# Nanobody variants against a Bacteroidales IS200-like transposase domain

The surface covered by this nanobody combines helices, short strands and neighboring loops. It belongs to a transposase IS200-like domain-containing protein from Bacteroidales.

Target sequence: MEEKHYTQRKTPRAYFHNYDAGNYFITICTAFKKHYFGEIYHDKMTLSPIGEYCKMQWEQLTAHYPYATVPLFVVMPNHVHAIVCVEKEKNKARYRPTLGIVVGGIKREVSMFARHHGFDFGWQARYHDHIIRNSEDCNRVAEYIENNVARWQQDCFYG

Starting nanobody (VHH) sequence: QWQLVESGGGLVQAGGSLRLSCTASGRSISSYHMGWYRQTAGNEREWVAFISTGGITYYADSVKGRFTISRDNAKNTVYLQMNSLKPEDTAVYYCARTEQTRGLYGFRFYWGQGTPVTVSS

Computed backbone of the complex, before any changes:
């Protein structure tokens, strides 16, 4: 039987030719690490309604935040990992507030969806971010994301 | 014990319509969110639509405007009306009863056996 890793789409990640770009590896977790987004069974992810909406928000991120792109992400049962690229601006300090706005927006949309449909749902406060500084770091992060579903049982968020 | 049995699948020409049914036995669906998923060989199950206990619906973008989910709690049945079918809608369609639990698992899924739908061009 065929095995397929859960990923949205593999994107080019071979290089950072602009190391001053705002490139971030982010992690957002659900409250108490509850599996609100679905389940993994035999290395295949099945998303809950909340998980599907969360996925759609990441897929549509640039439509809502034209300065941000998401070359790679994964929705896991209790967390999301994403690479988020924020367009370079003259004032590099803007990247940090801009990332918080994007993450906060997605968290709010998913929470509102859950409330509208009568689902129990909550996010862990804040998020974790890691600045991606070079192509080696980018490749390491991307490989982690691409294999997250297959390696779920070894993941630090595995519950 | 409970079972979910899908029916109504088959072969249909592109542009055509099908109505899928999912009837539960052993337990009432009235207290559960219900949904339809679909799967092609070698792929993960893709969500299609869901309907809450209160009748609120939500659809995947790929089917919005063409598919309609509904429930008839008296008949213990959930329906998926599929209009304007396209070849890419070809899949095995699964009914799911979902519920949220208090423990680690925020959702649990209870699946039917599936009903195949083939849309030819």
């Amino acid at each position: 039987m065929e095995e397929k890793h859960y990923t949205q789409r593999k994107t080019p990640r071979a290089y950072f030719h602009n190391y001053d770009a705002g490139n971030y590896f982010i992690t957002i977790c659900t409250a108490f690490k509850k599996h609100y987004f679905g389940e993994i069974y035999h290395d295949k992810m099945t998303l809950s309604p909340i998980g599907e909406y969360c996925k759609m928000q990441w897929e549509q991120l640039t439509a809502h935040y034209p300065y941000a792109t998401v070359p790679l992400f994964v929705v896991m049962p209790n967390h999301v990992h994403a690479i988020v690229c924020v367009e370079k601006e003259k004032n590099k300090a803007r990247y940090r507030p801009t990332l918080g706005i994007v993450v906060g927006g997605i968290k709010r949309e998913v929470s509102m969806f859950a409330r509208h449909h009568g689902f129990d749902f909550g996010w862990q406060a804040r998020y974790h971010d890691h600045i991606i500084r070079n192509s080696e770091d980018c490749n390491r992060v991307a490989e982690y994301i691409e294999n997250n579903v297959a390696r779920w049982q070894q993941d630090c968020f595995y519950g | 014990q409970w079972q979910l049995v899908e029916s109504g699948g088959g072969l249909v020409q592109a542009g055509g319509s099908l109505r899928l049914s999912c009837t539960a036995s052993g337990r009432s669906i009235s207290s559960y969110h219900m949904g339809w998923y679909r799967q092609t060989a070698g792929n993960e199950r893709e969500w299609v639509a869901f309907i809450s206990t209160g009748g609120i619906t939500y659809y995947a973008d790929s089917v919005k405007g063409r598919f309609t989910i509904s429930r008839d709690n008296a008949k213990n049945t959930v329906y998926l009306q599929m209009n304007s079918l396209k070849p890419e809608d070809t899949a095995v369609y699964y009914c799911a009863r979902t519920e949220q639990t208090r423990g680690l698992y925020g959702f649990r899924f209870y699946w039917g056996q599936g009903t195949p739908v083939t849309v030819s061009s």

All structures and shifts in binding described here are a computational model's predictions rather than experimental observations. Numbering runs sequentially along each chain, not by an antibody scheme, and residues belong to the nanobody unless assigned to the target. Each design is compared with the parent sequence, meaning the best one so far.

## Q100F

Q100F, in CDR3, gives a predicted loss. The glutamine lies against target F119 and D120 and hydrogen-bonds to the D120 backbone. Phenylalanine cannot supply that bond, which may explain the loss, although the variant has no reliable modelled pose.

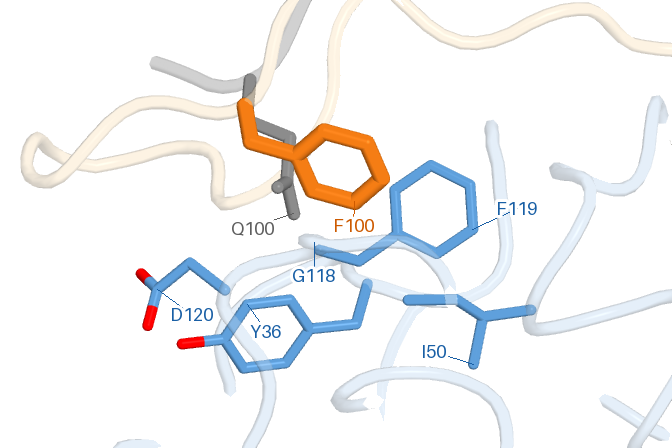
Q100F beside target Y36, I50, F119 and D120, with the old side chain in gray, the new one in orange and target residues in blue. In every panel, a dashed line is a polar contact in that particular model; the description keeps to bonds found in a majority of the models.

## Y58W

With Y58W, in CDR2, the nanobody is much less likely to bind, by the model. The tyrosine rests on a helical patch formed by target Y53, M56 and F113. Tryptophan may fit this patch poorly, but its placement is uncertain.

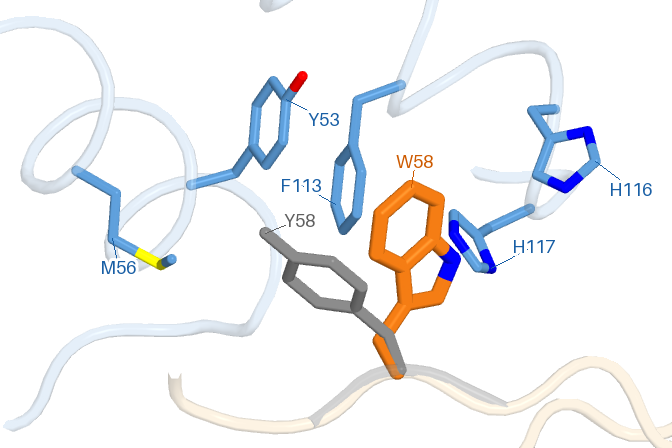
Y58W laid onto the parent pose, near target Y53, M56, F113 and H117.

## H33Y + Y105P

Combining H33Y in CDR1 with Y105P in CDR3 brings a predicted gain. H33 contacts target F119, whereas the larger tyrosine also reaches target P49. Position 105 trades contact with target H35 for target E39, and proline may stiffen the loop.

Other contacts adjust too: for example, W47 gains target M56, while F50 exchanges target F119 for target E52. Neither change can be credited alone, and both enter the parent sequence.

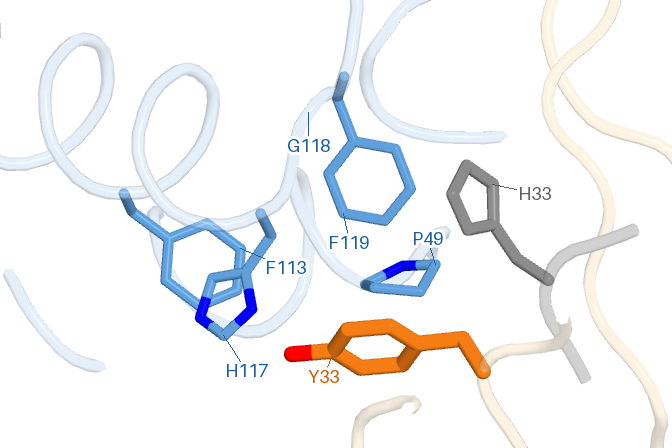
H33Y with target P49, F113, H117 and F119.

## F107L

A large predicted loss follows F107L in CDR3. The phenylalanine nestles among target Y36, S48, P49, I50 and F119. The variant cannot be placed with confidence, but leucine, though hydrophobic, probably fills this site less well than a broad, flat ring.

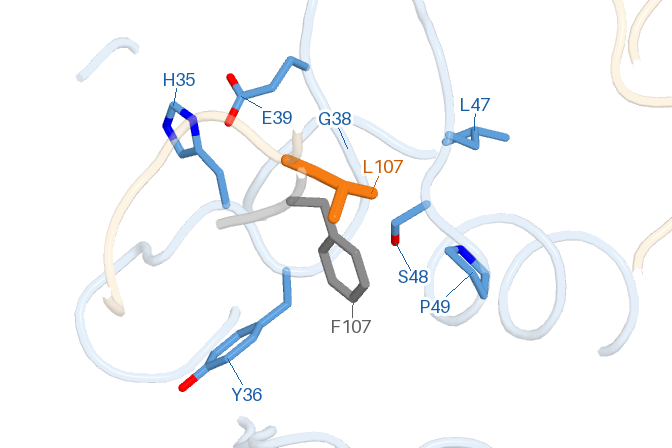
F107L laid onto the parent pose, near target H35, Y36, S48 and P49.

## Y33H + Y58L

Y33H + Y58L makes binding much less likely, by the model. In the parent sequence, Y33 touches target P49 and F119, while Y58 meets target Y53, M56 and F113 and now hydrogen-bonds to target H117. Leucine lacks both the ring and the hydroxyl, and histidine has a shorter reach. No dependable pose emerges, and either change could contribute.

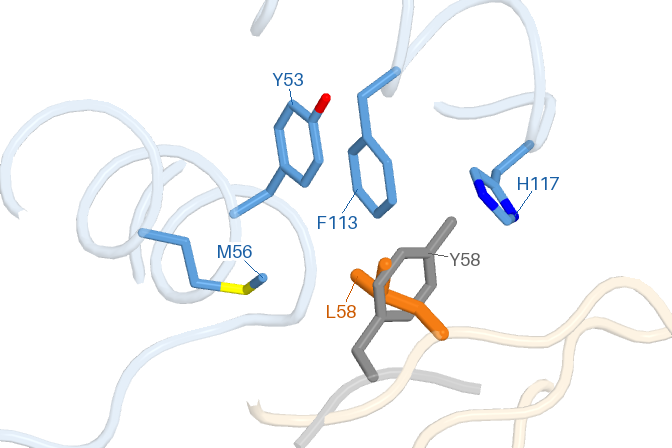
Y58L with target Y53, M56, F113 and H117.

## Y33L

Y33L yields a predicted gain. Leucine keeps the contacts with target P49 and F119 and adds target H117, suggesting that a branched, nonpolar side chain suits this cluster of rings. The gain comes despite lost hydrogen bonds from Y37 to the target L47 backbone and from the N43 backbone to target K44. L33 is carried forward alongside P105.

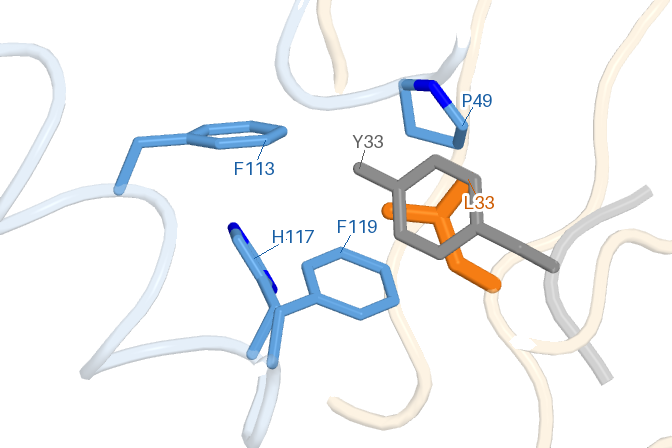
Y33L among target P49, F113, H117 and F119.

## F50I + Q100Y

Pairing F50I in CDR2 with Q100Y leaves the design less likely to bind, by the model. The nanobody adopts a different pose, in which position 50 keeps target P49 but trades target E52 for H117 and F119. Position 100 abandons target F119 and D120 for target M56 and Q60. Losing the glutamine's hydrogen bond may matter again, but the rearrangement obscures each change's share.

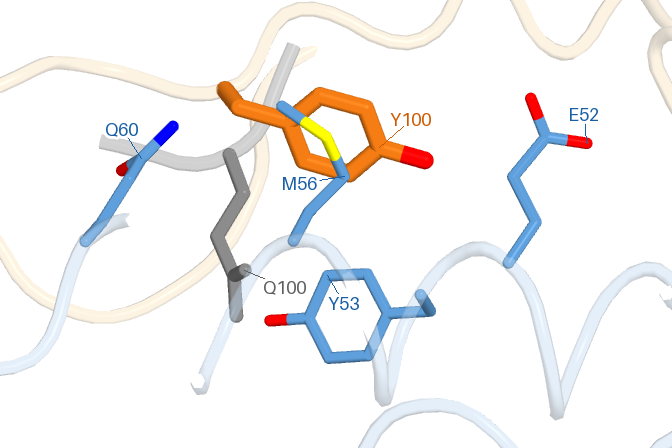
Q100Y near target E52, Y53, M56 and Q60, with the parent nanobody laid onto the new pose.

## Y58I

For Y58I, the predicted loss is large. Isoleucine retains target Y53 but gives up target F113 and H117, including the hydrogen bond. It is probably too short to span the patch, and the return of Y37's bond to the target L47 backbone does not compensate.

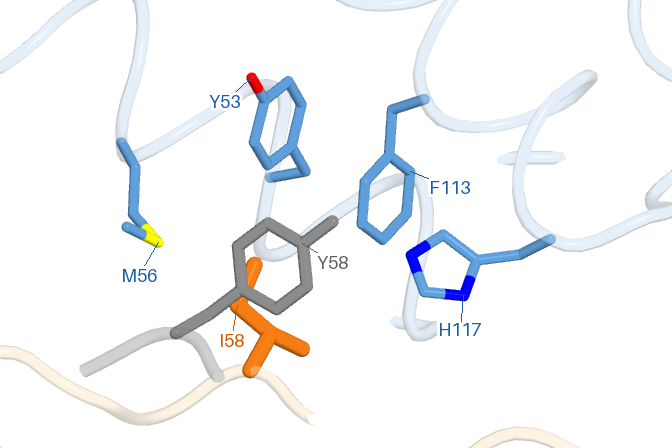
Y58I facing target Y53, M56, F113 and H117.

## F107N

The F107N design is far less likely to bind, by the model. A small polar amide replaces the ring that sits against target S48, P49, I50 and F119. Its own contacts are uncertain, but the result, like that of F107L, suggests a need for a large hydrophobic surface here.

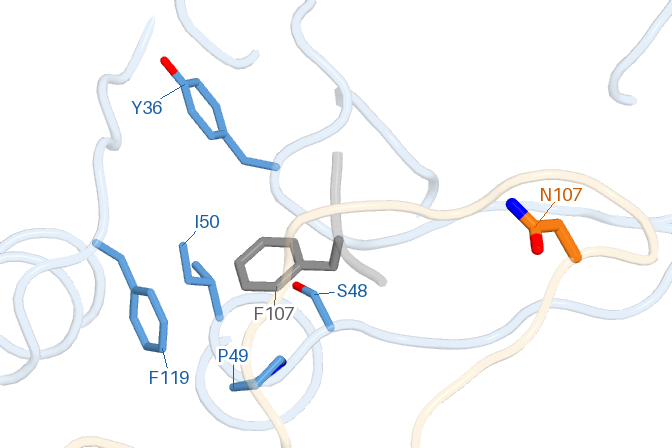
F107N laid onto the parent pose, among target Y36, S48, P49, I50 and F119.

## F109Y

F109Y, in CDR3, produces a predicted loss. The phenylalanine rests on target T46 in a strand, whereas the tyrosine hydrogen-bonds to target H117 in a shifted pose. Y58 loses its own bond to that histidine, and P105 leaves target E39. The new bond thus appears to come at the expense of a better arrangement.

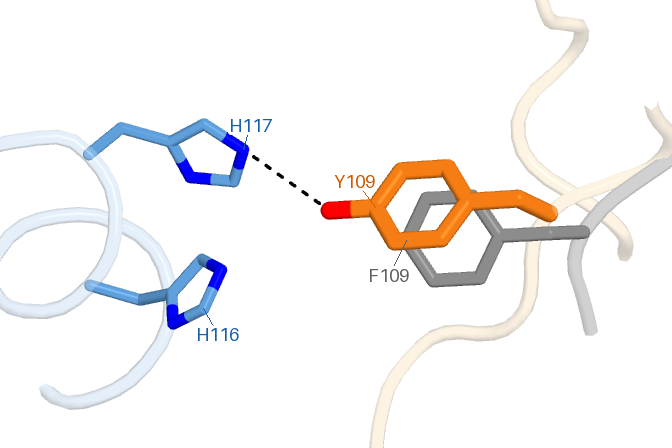
F109Y near target H116 and H117, with the parent nanobody laid onto the new pose.

## L33H + F107L

Together, L33H and F107L give a large predicted loss. Both original side chains contact target P49 and F119, so the pair plausibly weakens one hydrophobic patch from two positions. The model offers no trustworthy pose. Because F107L alone is already costly, the part played by L33H cannot be read from this design.

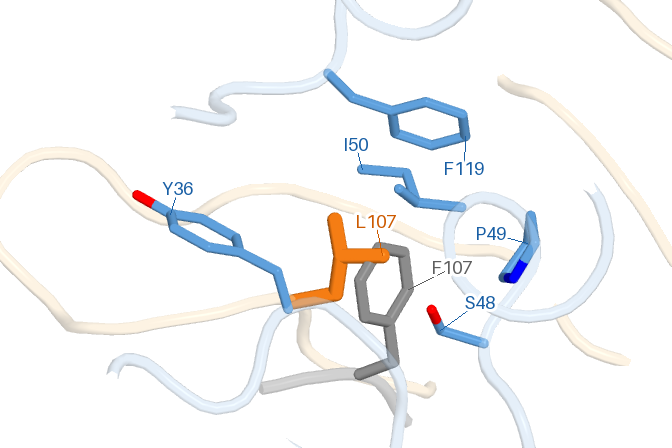
F107L with target Y36, S48, P49, I50 and F119.

## L33R + L104E

By the model, L33R + L104E is much less likely to bind. L33 contacts target P49, H117 and F119, and L104 in CDR3 leans on target H35. Both become charged, and burying arginine among largely nonpolar rings may be especially unfavorable. The pose is unresolved, however, and neither change is tested alone.

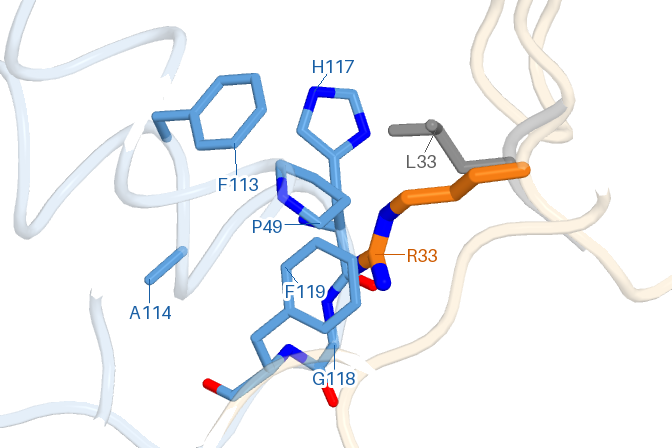
L33R laid onto the parent pose, near target P49, F113, H117 and F119.

## Y58F

Y58F results in a large predicted loss. The ring still meets target Y53 and F113 and adds target M56, but the contact and hydrogen bond with target H117 disappear. Since only the hydroxyl is removed, that bond probably matters greatly in this parent sequence. The other replacements at 58 also lack this group.

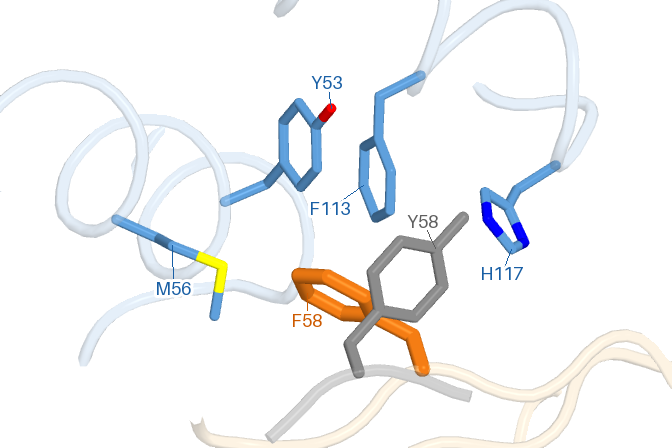
Y58F against target Y53, M56, F113 and H117.

## L104Q + P105R

L104Q + P105R leaves predicted binding essentially unchanged. In place of leucine's packing against target H35, Q104 hydrogen-bonds to the backbone of target K33 and H35. R105 adds a salt bridge to the existing contact with target E39 and bonds to target H35, while G106 loses its backbone bond to target E39. The cost of stripping water from polar groups may offset the new bonds. Neither change is kept.

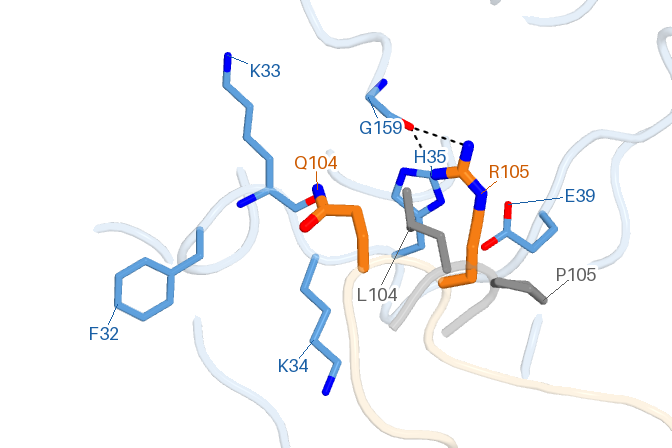
L104Q + P105R near target K33, H35 and E39, with the parent nanobody laid onto the new pose.

## S52G

With S52G, in CDR2, the design is more likely to bind, by the model. Serine and glycine both only graze target H117, so direct contacts do not explain the result. Elsewhere, L33 reaches target F113, and framework E44 forms a salt bridge with target K44. Glycine may give the loop room to settle, and it joins the parent sequence.

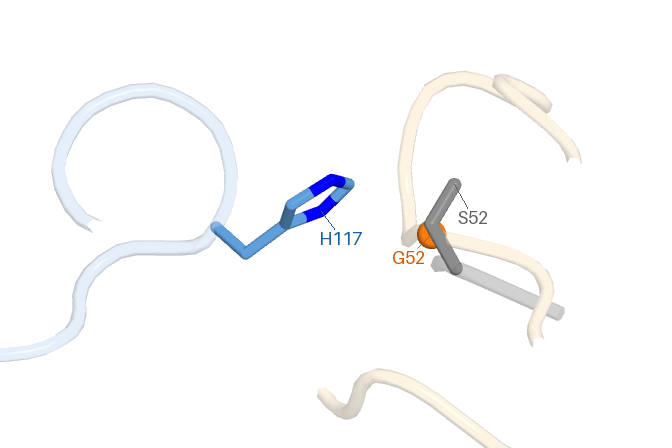
S52G beside target H117.

## L33H

L33H on its own causes a large predicted loss. Leucine contacts target P49, F113 and H117, whereas histidine rests on target F119 in a shifted pose. The E44 salt bridge also goes, as do the contacts of T98 with target P49 and P105 with target E39. Leucine's nonpolar fit therefore seems to help position the wider interface.

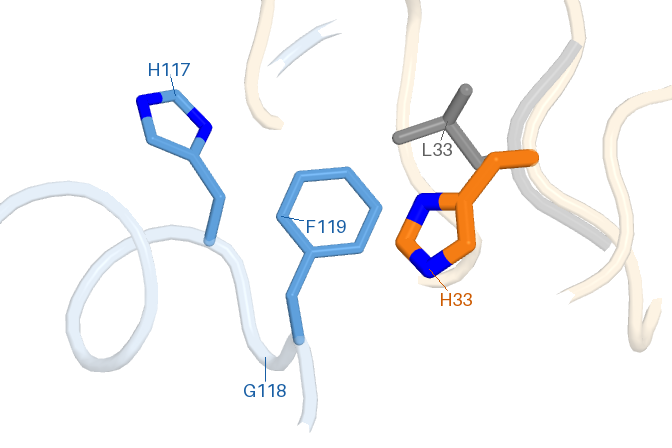
L33H near target H117, G118 and F119, with the parent nanobody laid onto the new pose.

## H33L + S52G + Y105P

The best design in the series carries H33L + S52G + Y105P, with a large predicted gain over the start and a confidently modelled interface.

Final sequence: QWQLVESGGGLVQAGGSLRLSCTASGRSISSYLMGWYRQTAGNEREWVAFIGTGGITYYADSVKGRFTISRDNAKNTVYLQMNSLKPEDTAVYYCARTEQTRGLPGFRFYWGQGTPVTVSS

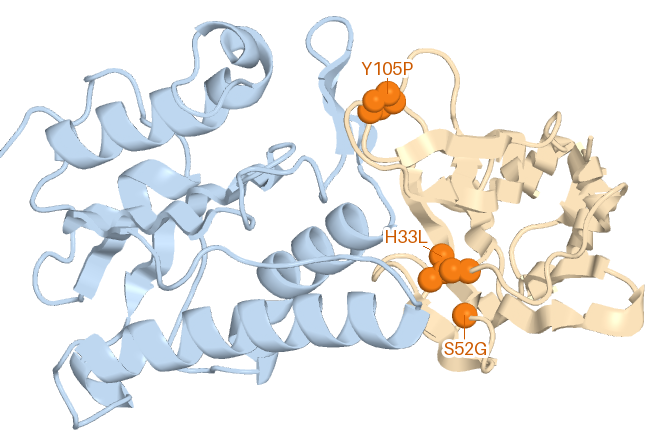
The whole final complex, with the target in pale blue, the nanobody in pale orange and side chains that differ from the start as orange spheres.

## What the predictions favor

The predictions favor close hydrophobic packing around target P49, F113 and F119, supported by well-placed hydrogen bonds. Among the residues tried, nanobody position 107 needs phenylalanine, position 58 needs tyrosine with its hydroxyl directed at target H117, and position 33 does best with leucine. Glutamine is preferred at 100, where it bonds to the target D120 backbone, as are phenylalanine at 109 and glycine at 52. Positions 104 and 105 accept a polar pair without benefit.

By the model, the changes to avoid are smaller side chains at 107, substitutes for tyrosine at 58 (even aromatic ones), histidine and possibly charge at 33, aromatic rings at 100, and an added hydroxyl at 109.